# Redesigning a Minibinder Against a Phytocyanin Domain

The target is a phytocyanin domain-containing protein from *Mikania micrantha*.

Target sequence: MAYVKLNFVVITTIMMAYMHFPTMMAATAYVFGGAYKWTLPPIPNFYKEWTKEKKFFTFDRYYIWFKKKEHTFAEVESKKAYDTCNATTALYVVDDPGGLVITLKEVGVYYFFCTLHCKEGHKVSIEVN

Starting binder, a minibinder: GLLAQYEYEAKSSKEISALIRFAFELRKEFAEEKGVPLEKISIDIIMGKKDPFKRTIQIHSEEAMTEEEAEKLGKKLLEKVENQ

Backbone model:
């Protein structure tokens, strides 16, 4: 008997909210490293493997979680700086995340690493389509 | 939903780092003051490739923050970065 009270306006509003809100929040949000989060990888290619099977699009959101003072989060502009773990030209270095959220608005490859553990594989590249 | 949006052009990598640090500080301060969960408030830093020193700052919330509160928070953020 309670289900008969819903009308098209309410149903349309609920569907629009679901299509708009859950898709933007659930389908486009990632945690770097998933449940492992942003930390010293258990194997050198862990973050590379984490990116496999995923497709990243413009305006996807990325959560970076790590304990204060245990890691850093830096972005560099070039593959060369990324491959050599060279933070001299980093766009930023964060050492106290508080729950860092970034959005990547343009297509291309973005390069991130921990300045402390990059050579141990604490790095990730994101190809945005 | 999106409550406020700001454009910021950093003069250096230190200013980008300060922007990010102050965004998290102010988000935490607001959440503690209002007694709302941190996950209900988001200050997103939008990154690009073509102009990596330009950042778009978006403040998002569902029912934990008003548009007026978001504007005050965003203006406070930009003032703190500019006074760095």
């Amino acid at each position: 008997m309670a289900y008969v009270k819903l009308n098209f306006v309410v149903i349309t509003t609920i569907m629009m909210a679901y299509m708009h809100f859950p898709t933007m929040m659930a389908a486009t949000a990632y945690v770097f490293g998933g449940a492992y989060k942003w930390t010293l990888p258990p194997i050198p290619n862990f973050y590379k493997e984490w990116t496999k099977e995923k497709k990243f699009f413009t305006f996807d959101r990325y959560y970076i979680w790590f304990k204060k003072k245990e890691h850093t989060f830096a972005e560099v502009e070039s593959k060369k700086a990324y491959d050599t773990c060279n933070a001299t030209t980093a766009l930023y270095v964060v050492d106290d995340p508080g729950g860092l959220v970034i959005t990547l608005k343009e297509v291309g490859v973005y390069y991130f690493f921990c300045t402390l553990h990059c050579k141990e594989g604490h790095k990730v590249s994101i190809e945005v389509n | 939903g999106l409550l406020a949006q700001y454009e910021y052009e950093a003069k250096s990598s230190k200013e980008i780092s300060a922007l990010i640090r102050f965004a998290f500080e102010l988000r935490k301060e607001f959440a503690e003051e209002k007694g709302v969960p941190l996950e209900k408030i988001s200050i997103d830093i939008i990154m690009g490739k073509k102009d990596p020193f330009k950042r778009t700052i978006q403040i998002h919330s569902e029912e934990a923050m008003t548009e007026e509160e978001a504007e005050k928070l965003g203006k406070k953020l930009l003032e703190k970065v500019e006074n760095q």

Every structure and every verdict on binding here is computed; none has been measured.

## The second strand and the loop after it

Does tyrosine in place of Ile46 give this binder better affinity for the target than the baseline, here the starting design, has?

No, much poorer affinity is predicted. Ile46 lies on the binder's second strand, where it rests against the target's Thr103 and Lys105. With tyrosine there, the model no longer settles on a trustworthy pose, so no new contacts can be read. A likely reason is size: tyrosine is bulkier than isoleucine and brings a polar hydroxyl. The baseline keeps Ile46.

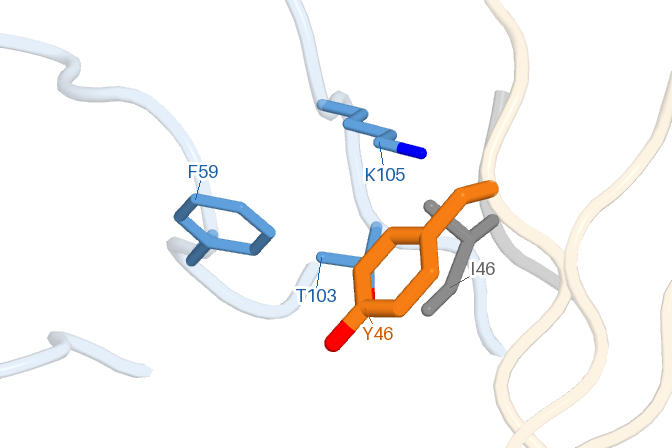
Tyrosine in place of the binder's Ile46, with the old side chain in gray, the new one in orange and the target's Phe59, Thr103 and Lys105 in blue. Only one of the repeated predictions is pictured each time, with dashes for its possible hydrogen bonds; the discussion ignores those that don't recur across predictions.

Evaluate how arginine in place of Pro52 affects this binder compared with the baseline.

It probably matches the baseline. Pro52 sits in the loop after the second strand, touching the target's Glu77 and Leu91. Arginine stays beside Glu77 and forms a salt bridge with it, as opposite charges can. However, position 52 no longer touches Leu91, and neither does the binder's neighboring Phe53. The gain and the losses may roughly cancel. Pro52 stays in the baseline.

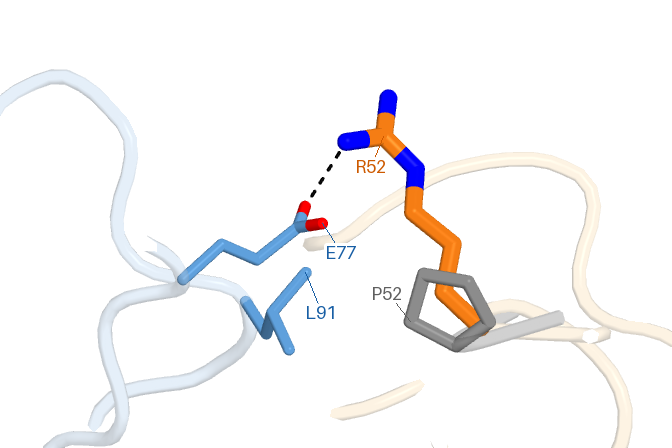
Arginine in place of the binder's Pro52, near the target's Glu77 and Leu91.

How would isoleucine in place of Ser13, together with threonine in place of Lys49, change the interaction with the target?

The pair is predicted to weaken it greatly. Ser13, on the binder's first helix, touches the target's Leu91. Lys49, in the loop, does more: its backbone hydrogen-bonds to Glu106, its side chain hydrogen-bonds to the backbone of Val109, and it lies against Glu106 and Tyr110. No reliable pose emerges for the new design. Threonine is shorter than lysine and uncharged, which may cost some of those contacts, but the two substitutions cannot be judged separately here. Neither is kept.

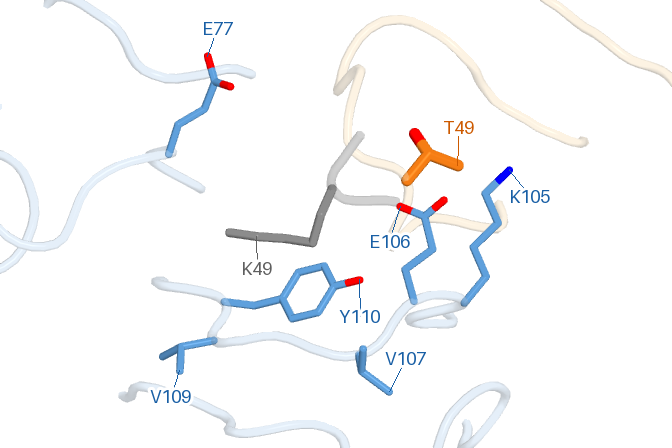
Threonine in place of the binder's Lys49, laid onto the earlier design's pose, with the target's Glu77, Lys105, Glu106, Val107, Val109 and Tyr110.

Does tyrosine in place of Lys50, combined with glutamate in place of Pro52, give better affinity than the baseline has?

No, the prediction is much poorer affinity. Both residues are in the binder's loop. Lys50 lies along the target's Glu106 and hydrogen-bonds to it through its backbone, while Pro52 touches Glu77 and Leu91. The new design has no dependable pose. One plausible problem is charge: the first substitution removes a positive charge near Glu106, and the second puts a negative one near Glu77. Which matters more is unknown, and the baseline is unchanged.

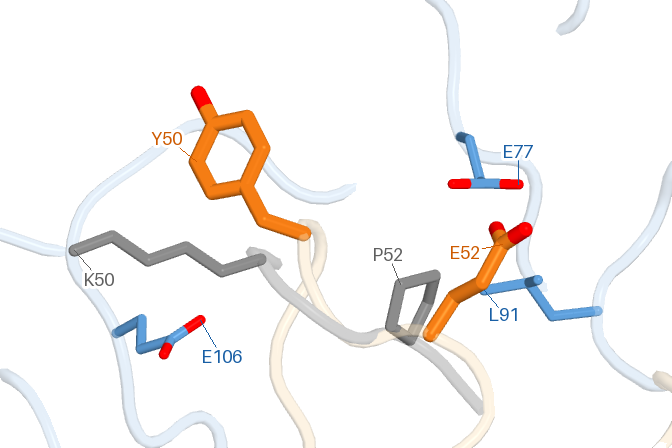
Tyrosine in place of the binder's Lys50 and glutamate in place of Pro52, laid onto the earlier design's pose, with the target's Glu77, Leu91 and Glu106.

## The first helix and the neighboring strands

Evaluate how glutamine in place of Ser17, together with arginine in place of His60, affects this binder compared with the baseline.

It probably outperforms the baseline. Ser17, on the first helix, hydrogen-bonds to the backbone of the target's Val93, and glutamine, also polar but longer, keeps that bond. His60, on the third strand, has no steady contact; arginine there comes near the target's Arg61, a like charge that should not help by itself. The binder also shifts, and its Ile43 gains backbone hydrogen bonds with the target's Gly99 and Val101, while Ile20 loses Val94. The credit cannot be divided between the two substitutions. Both carry forward, and this design becomes the baseline.

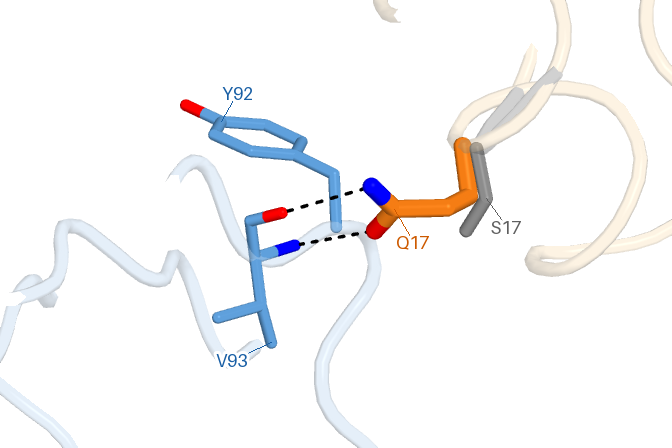
Glutamine in place of the binder's Ser17, with the old binder laid onto the new pose, near the target's Tyr92 and Val93.

How would glutamate in place of Met47 change the interaction with the target?

It is predicted to strengthen it. Met47, on the second strand, touches the target's Tyr92, Ile102 and Leu104, and its backbone pairs with Thr103 and Lys105. Glutamate keeps the backbone pairing and the touch on Leu104, but gives up Tyr92 and Ile102 and sits near the like-charged Glu75. The binder's Arg55 also loses its salt bridge with Glu75. These contacts do not explain the improvement. Glu47 joins the baseline all the same.

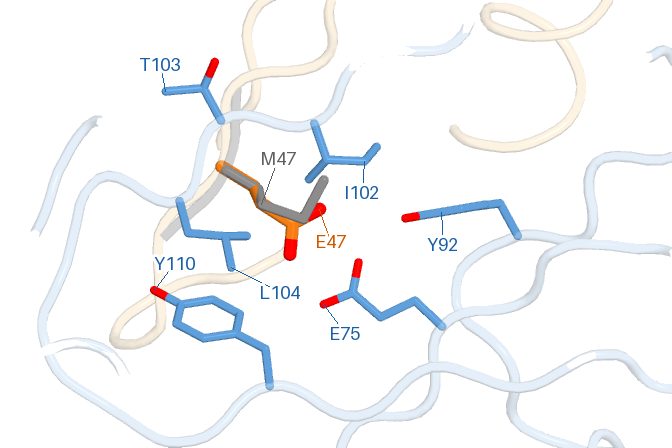
Glutamate in place of the binder's Met47, with the target's Glu75, Tyr92, Ile102, Thr103, Leu104 and Tyr110.

Does leucine in place of Ile20 give this binder better affinity than the baseline has?

Yes, better affinity is predicted. Ile20 is on the first helix and, in the current baseline, touches only the target's Tyr92. Leucine, equally greasy but differently branched, touches Tyr92, Val94 and Leu100. The pose shifts too, bringing the binder's Arg21 to the target's Asp96 and Phe24 to Trp65. Wider hydrophobic contact is the likely reason. Leu20 enters the baseline.

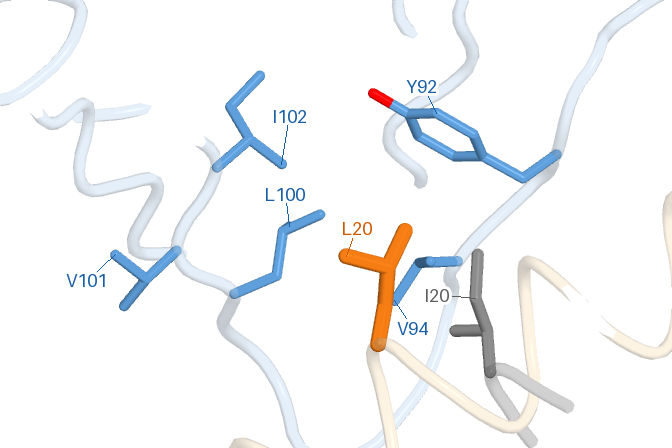
Leucine in place of the binder's Ile20, with the target's Tyr92, Val94, Leu100, Val101 and Ile102.

## The middle of the strand and the helix face

Evaluate how phenylalanine in place of Ile45 affects this binder compared with the baseline.

It probably matches the baseline. Ile45, on the second strand, pairs through its backbone with the target's Thr103. Phenylalanine keeps that pairing, adds another with Val101, and lays its ring against Leu100. Meanwhile the binder's Arg21 loses Asp96, and its Phe24 loses Trp65 and Gly99. Gains on the strand may be paid for on the helix. Ile45 remains.

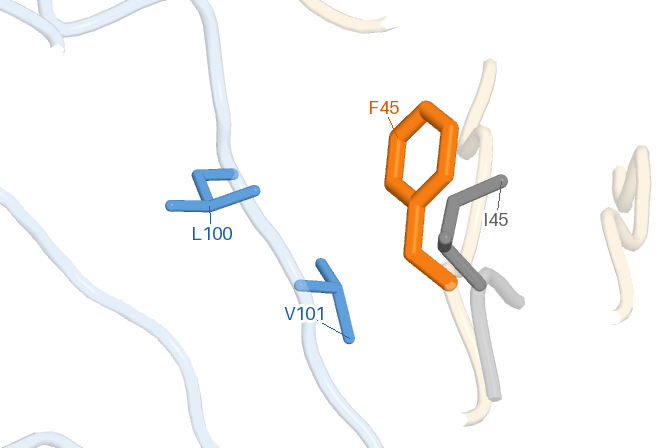
Phenylalanine in place of the binder's Ile45, near the target's Leu100 and Val101.

How would valine in place of Ile46 change the interaction with the target?

It likely wouldn't change it, according to the prediction. Valine still rests on the target's Thr103 and Lys105, and also reaches Phe59. It is slightly smaller than isoleucine but just as hydrophobic, which probably explains why this position accepts it after faring so badly with tyrosine. The baseline retains Ile46.

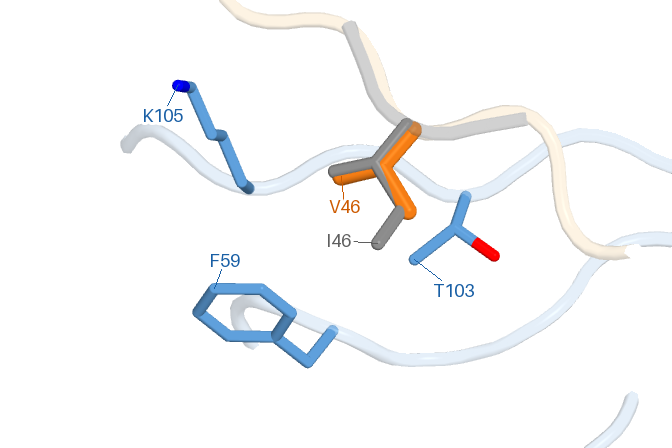
Valine in place of the binder's Ile46, with the target's Phe59, Thr103 and Lys105.

Does methionine in place of Leu20 give better affinity than the baseline has?

No, poorer affinity is predicted. Leu20 touches the target's Tyr92, Val94 and Leu100; methionine keeps the first and last but loses Val94. Elsewhere, the binder's Phe24 leaves Trp65 and Lys50 no longer lies against Glu106. Methionine is hydrophobic too, so the likely cost is the lost contact rather than any change in polarity. Leu20 stays.

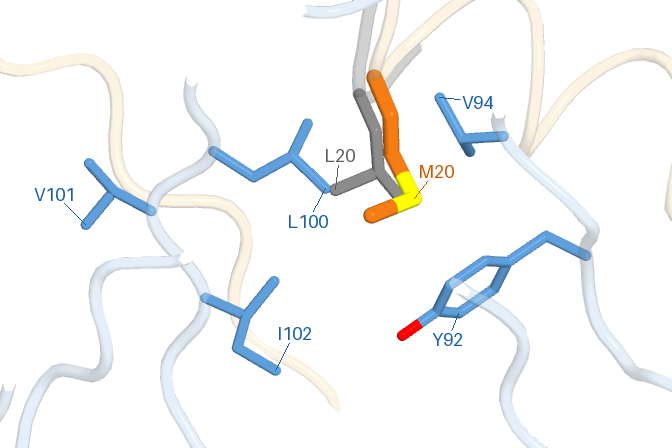
Methionine in place of the binder's Leu20, with the target's Tyr92, Val94, Leu100, Val101 and Ile102.

## The loop, the helix and the outer strand

Evaluate how isoleucine in place of Lys50, together with glutamine in place of Phe53, affects this binder compared with the baseline.

It probably underperforms the baseline by a wide margin. In the loop, Ile50 keeps both the backbone hydrogen bond to the target's Glu106 and the contact with it. Phe53 rests on Leu91, whereas glutamine, being polar, makes only slight contact there and with Glu77. The whole pose moves, and the binder's Leu20 loses Val94 and Leu100. That lost hydrophobic contact may be the main cost, though neither substitution can be blamed alone. The baseline holds.

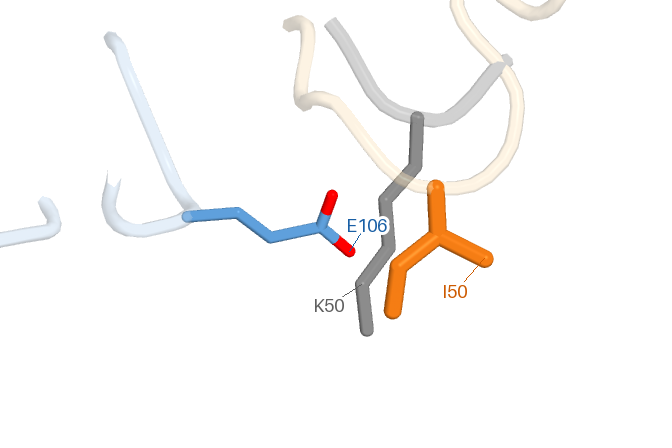
Isoleucine in place of the binder's Lys50, with the old binder laid onto the new pose, near the target's Glu106.

How would alanine in place of Arg21, with threonine in place of Arg55, change the interaction with the target?

The prediction is that it would weaken it greatly. Arg21, on the first helix, lies against the target's Asp96; Arg55, on the third strand, only grazes Tyr92. The new design gives no pose worth trusting. Alanine is short and uncharged, so it cannot replace arginine's attraction to Asp96, but the pair leaves the cause unsettled. Both arginines stay.

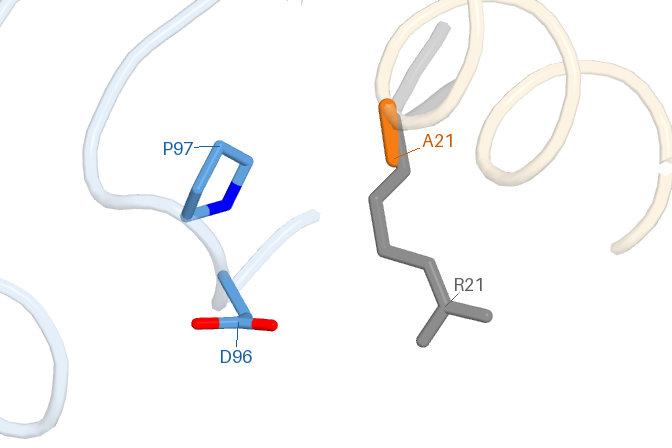
Alanine in place of the binder's Arg21, laid onto the earlier design's pose, near the target's Asp96 and Pro97.

Does valine in place of Leu20, along with leucine in place of Lys50, give better affinity than the baseline has?

No, much poorer affinity is predicted. Valine on the helix still meets the target's Tyr92 but loses Val94 and Leu100, probably because it is smaller. Leu50 in the loop keeps its backbone hydrogen bond and its contact with Glu106. The pose shifts, and the binder's Arg21 and Phe24 also lose Asp96 and Trp65. The contacts point toward position 20, without proving it. Neither substitution is adopted.

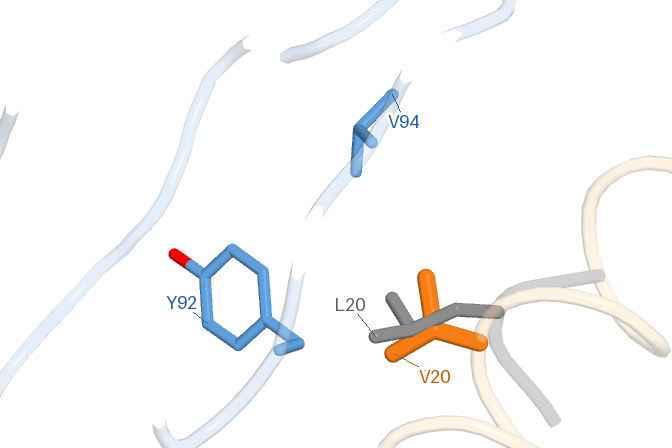
Valine in place of the binder's Leu20, with the old binder laid onto the new pose, near the target's Tyr92 and Val94.

Evaluate how serine in place of Ile45, together with leucine in place of Gly48, affects this binder compared with the baseline.

It probably underperforms the baseline, and by a lot. Ser45 keeps the strand's backbone pairing with the target's Thr103 and adds Val101. Leu48, where the strand turns into the loop, lies more firmly on Lys105 and Glu106 than glycine does. Yet the pose shifts, and on the helix the binder's Leu20 loses Val94 and Leu100 while Arg21 loses Asp96. Those losses may outweigh the gains; the substitutions' separate effects are unknown. The baseline is untouched.

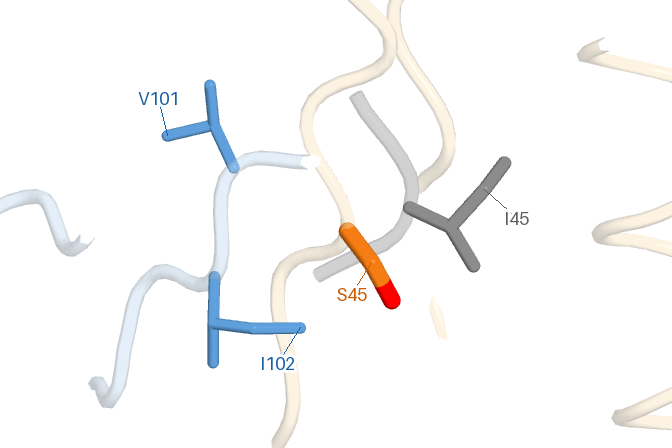
Serine in place of the binder's Ile45, with the old binder laid onto the new pose, near the target's Val101 and Ile102.

## Where the strand meets the loop

How would isoleucine in place of Glu47 change the interaction with the target?

It is predicted to weaken it greatly. Isoleucine keeps the backbone pairing with the target's Thr103 and Lys105, and touches Glu75, Ile102, Leu104 and Tyr110, more residues than glutamate does. But the pose shifts: the binder's Gln17 no longer lies against Val93, and Leu20 loses Val94 and Leu100. The local gain probably comes at the helix's expense. Glu47 stays.

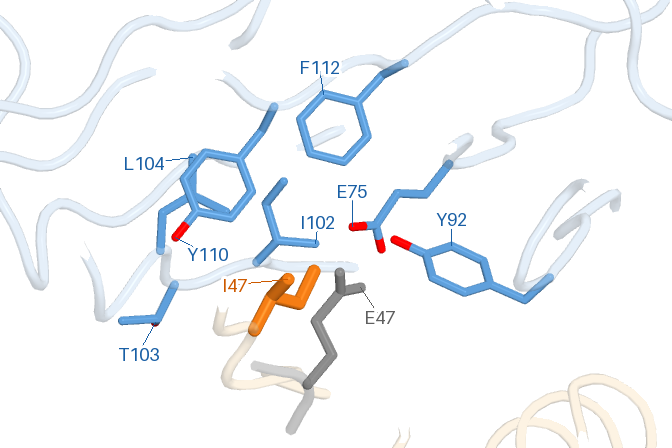
Isoleucine in place of the binder's Glu47, with the target's Glu75, Tyr92, Ile102, Thr103, Leu104, Tyr110 and Phe112.

Does tyrosine in place of Lys49 give this binder better affinity than the baseline has?

No, much poorer affinity is predicted. In the baseline, Lys49 hydrogen-bonds to the target's Glu106 through its backbone and to the backbone of Val109 through its side chain, and lies against Gly108 and Tyr110. With tyrosine, no credible pose appears. Tyrosine is bulky and lacks lysine's positive charge, which probably suits this spot poorly. Lys49 remains.

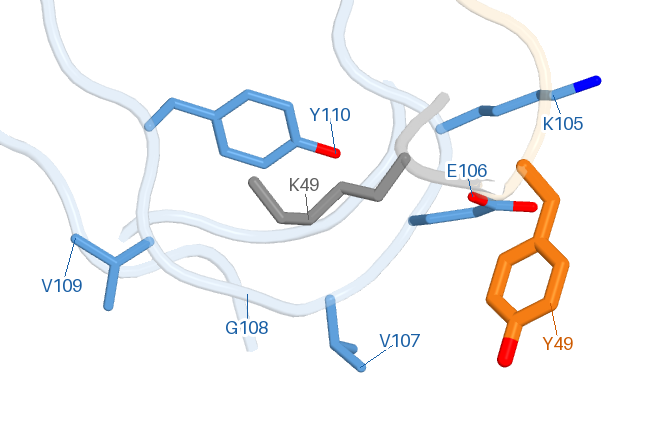
Tyrosine in place of the binder's Lys49, laid onto the earlier design's pose, with the target's Lys105, Glu106, Val107, Gly108, Val109 and Tyr110.

The best design overall is therefore the baseline carrying Gln17, Leu20, Glu47 and Arg60, predicted to bind far better than the starting binder.

Final binder: GLLAQYEYEAKSSKEIQALLRFAFELRKEFAEEKGVPLEKISIDIIEGKKDPFKRTIQIRSEEAMTEEEAEKLGKKLLEKVENQ

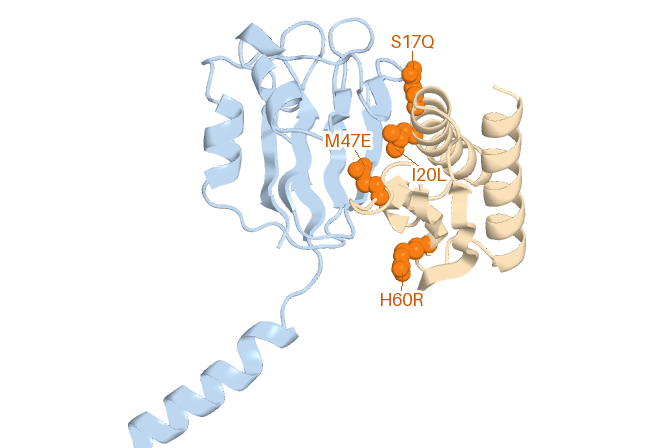
The whole final complex, with the target in pale blue, the binder in pale orange and the side chains that differ from the start as orange spheres.

## What this target wants from a binder

On the helix, the predictions favor leucine at binder position 20, where it meets the target's Tyr92, Val94 and Leu100. Isoleucine and methionine both rank lower, and valine fares badly in a pair. Nearby, the model places Phe24 against Trp65, Pro97, Gly99 and Leu100, though no substitution tests it. Gln17 bonds to the backbone of Val93, but its benefit was seen only together with Arg60. Arg21 lies by Asp96, and its value is likewise untested alone.

On the strand, backbone pairing with Thr103 and Lys105 recurs, but it does not rescue a design whose helix loses its grip. Position 46 favors a compact hydrophobic side chain: isoleucine and valine rank alike, and tyrosine falls far behind. Position 45 accepts isoleucine or phenylalanine. Position 47 favors glutamate over methionine and isoleucine, for reasons the contacts leave open.

In the loop, the predictions favor lysine at position 49, by Glu106, Val109 and Tyr110; tyrosine alone, and threonine in a pair, do far worse. Position 52 takes proline or arginine equally well, while glutamate, near the target's Glu77, appears only in a failing pair. Changes at positions 50 and 53 were never tried singly, so keeping Lys50 and Phe53 is the cautious choice.

The broadest warning is that extra contacts at one position can cost more elsewhere. The predictions favor substitutions that leave the helix seated on Val94 and Leu100, and they count against bulky aromatics at positions 46 and 49.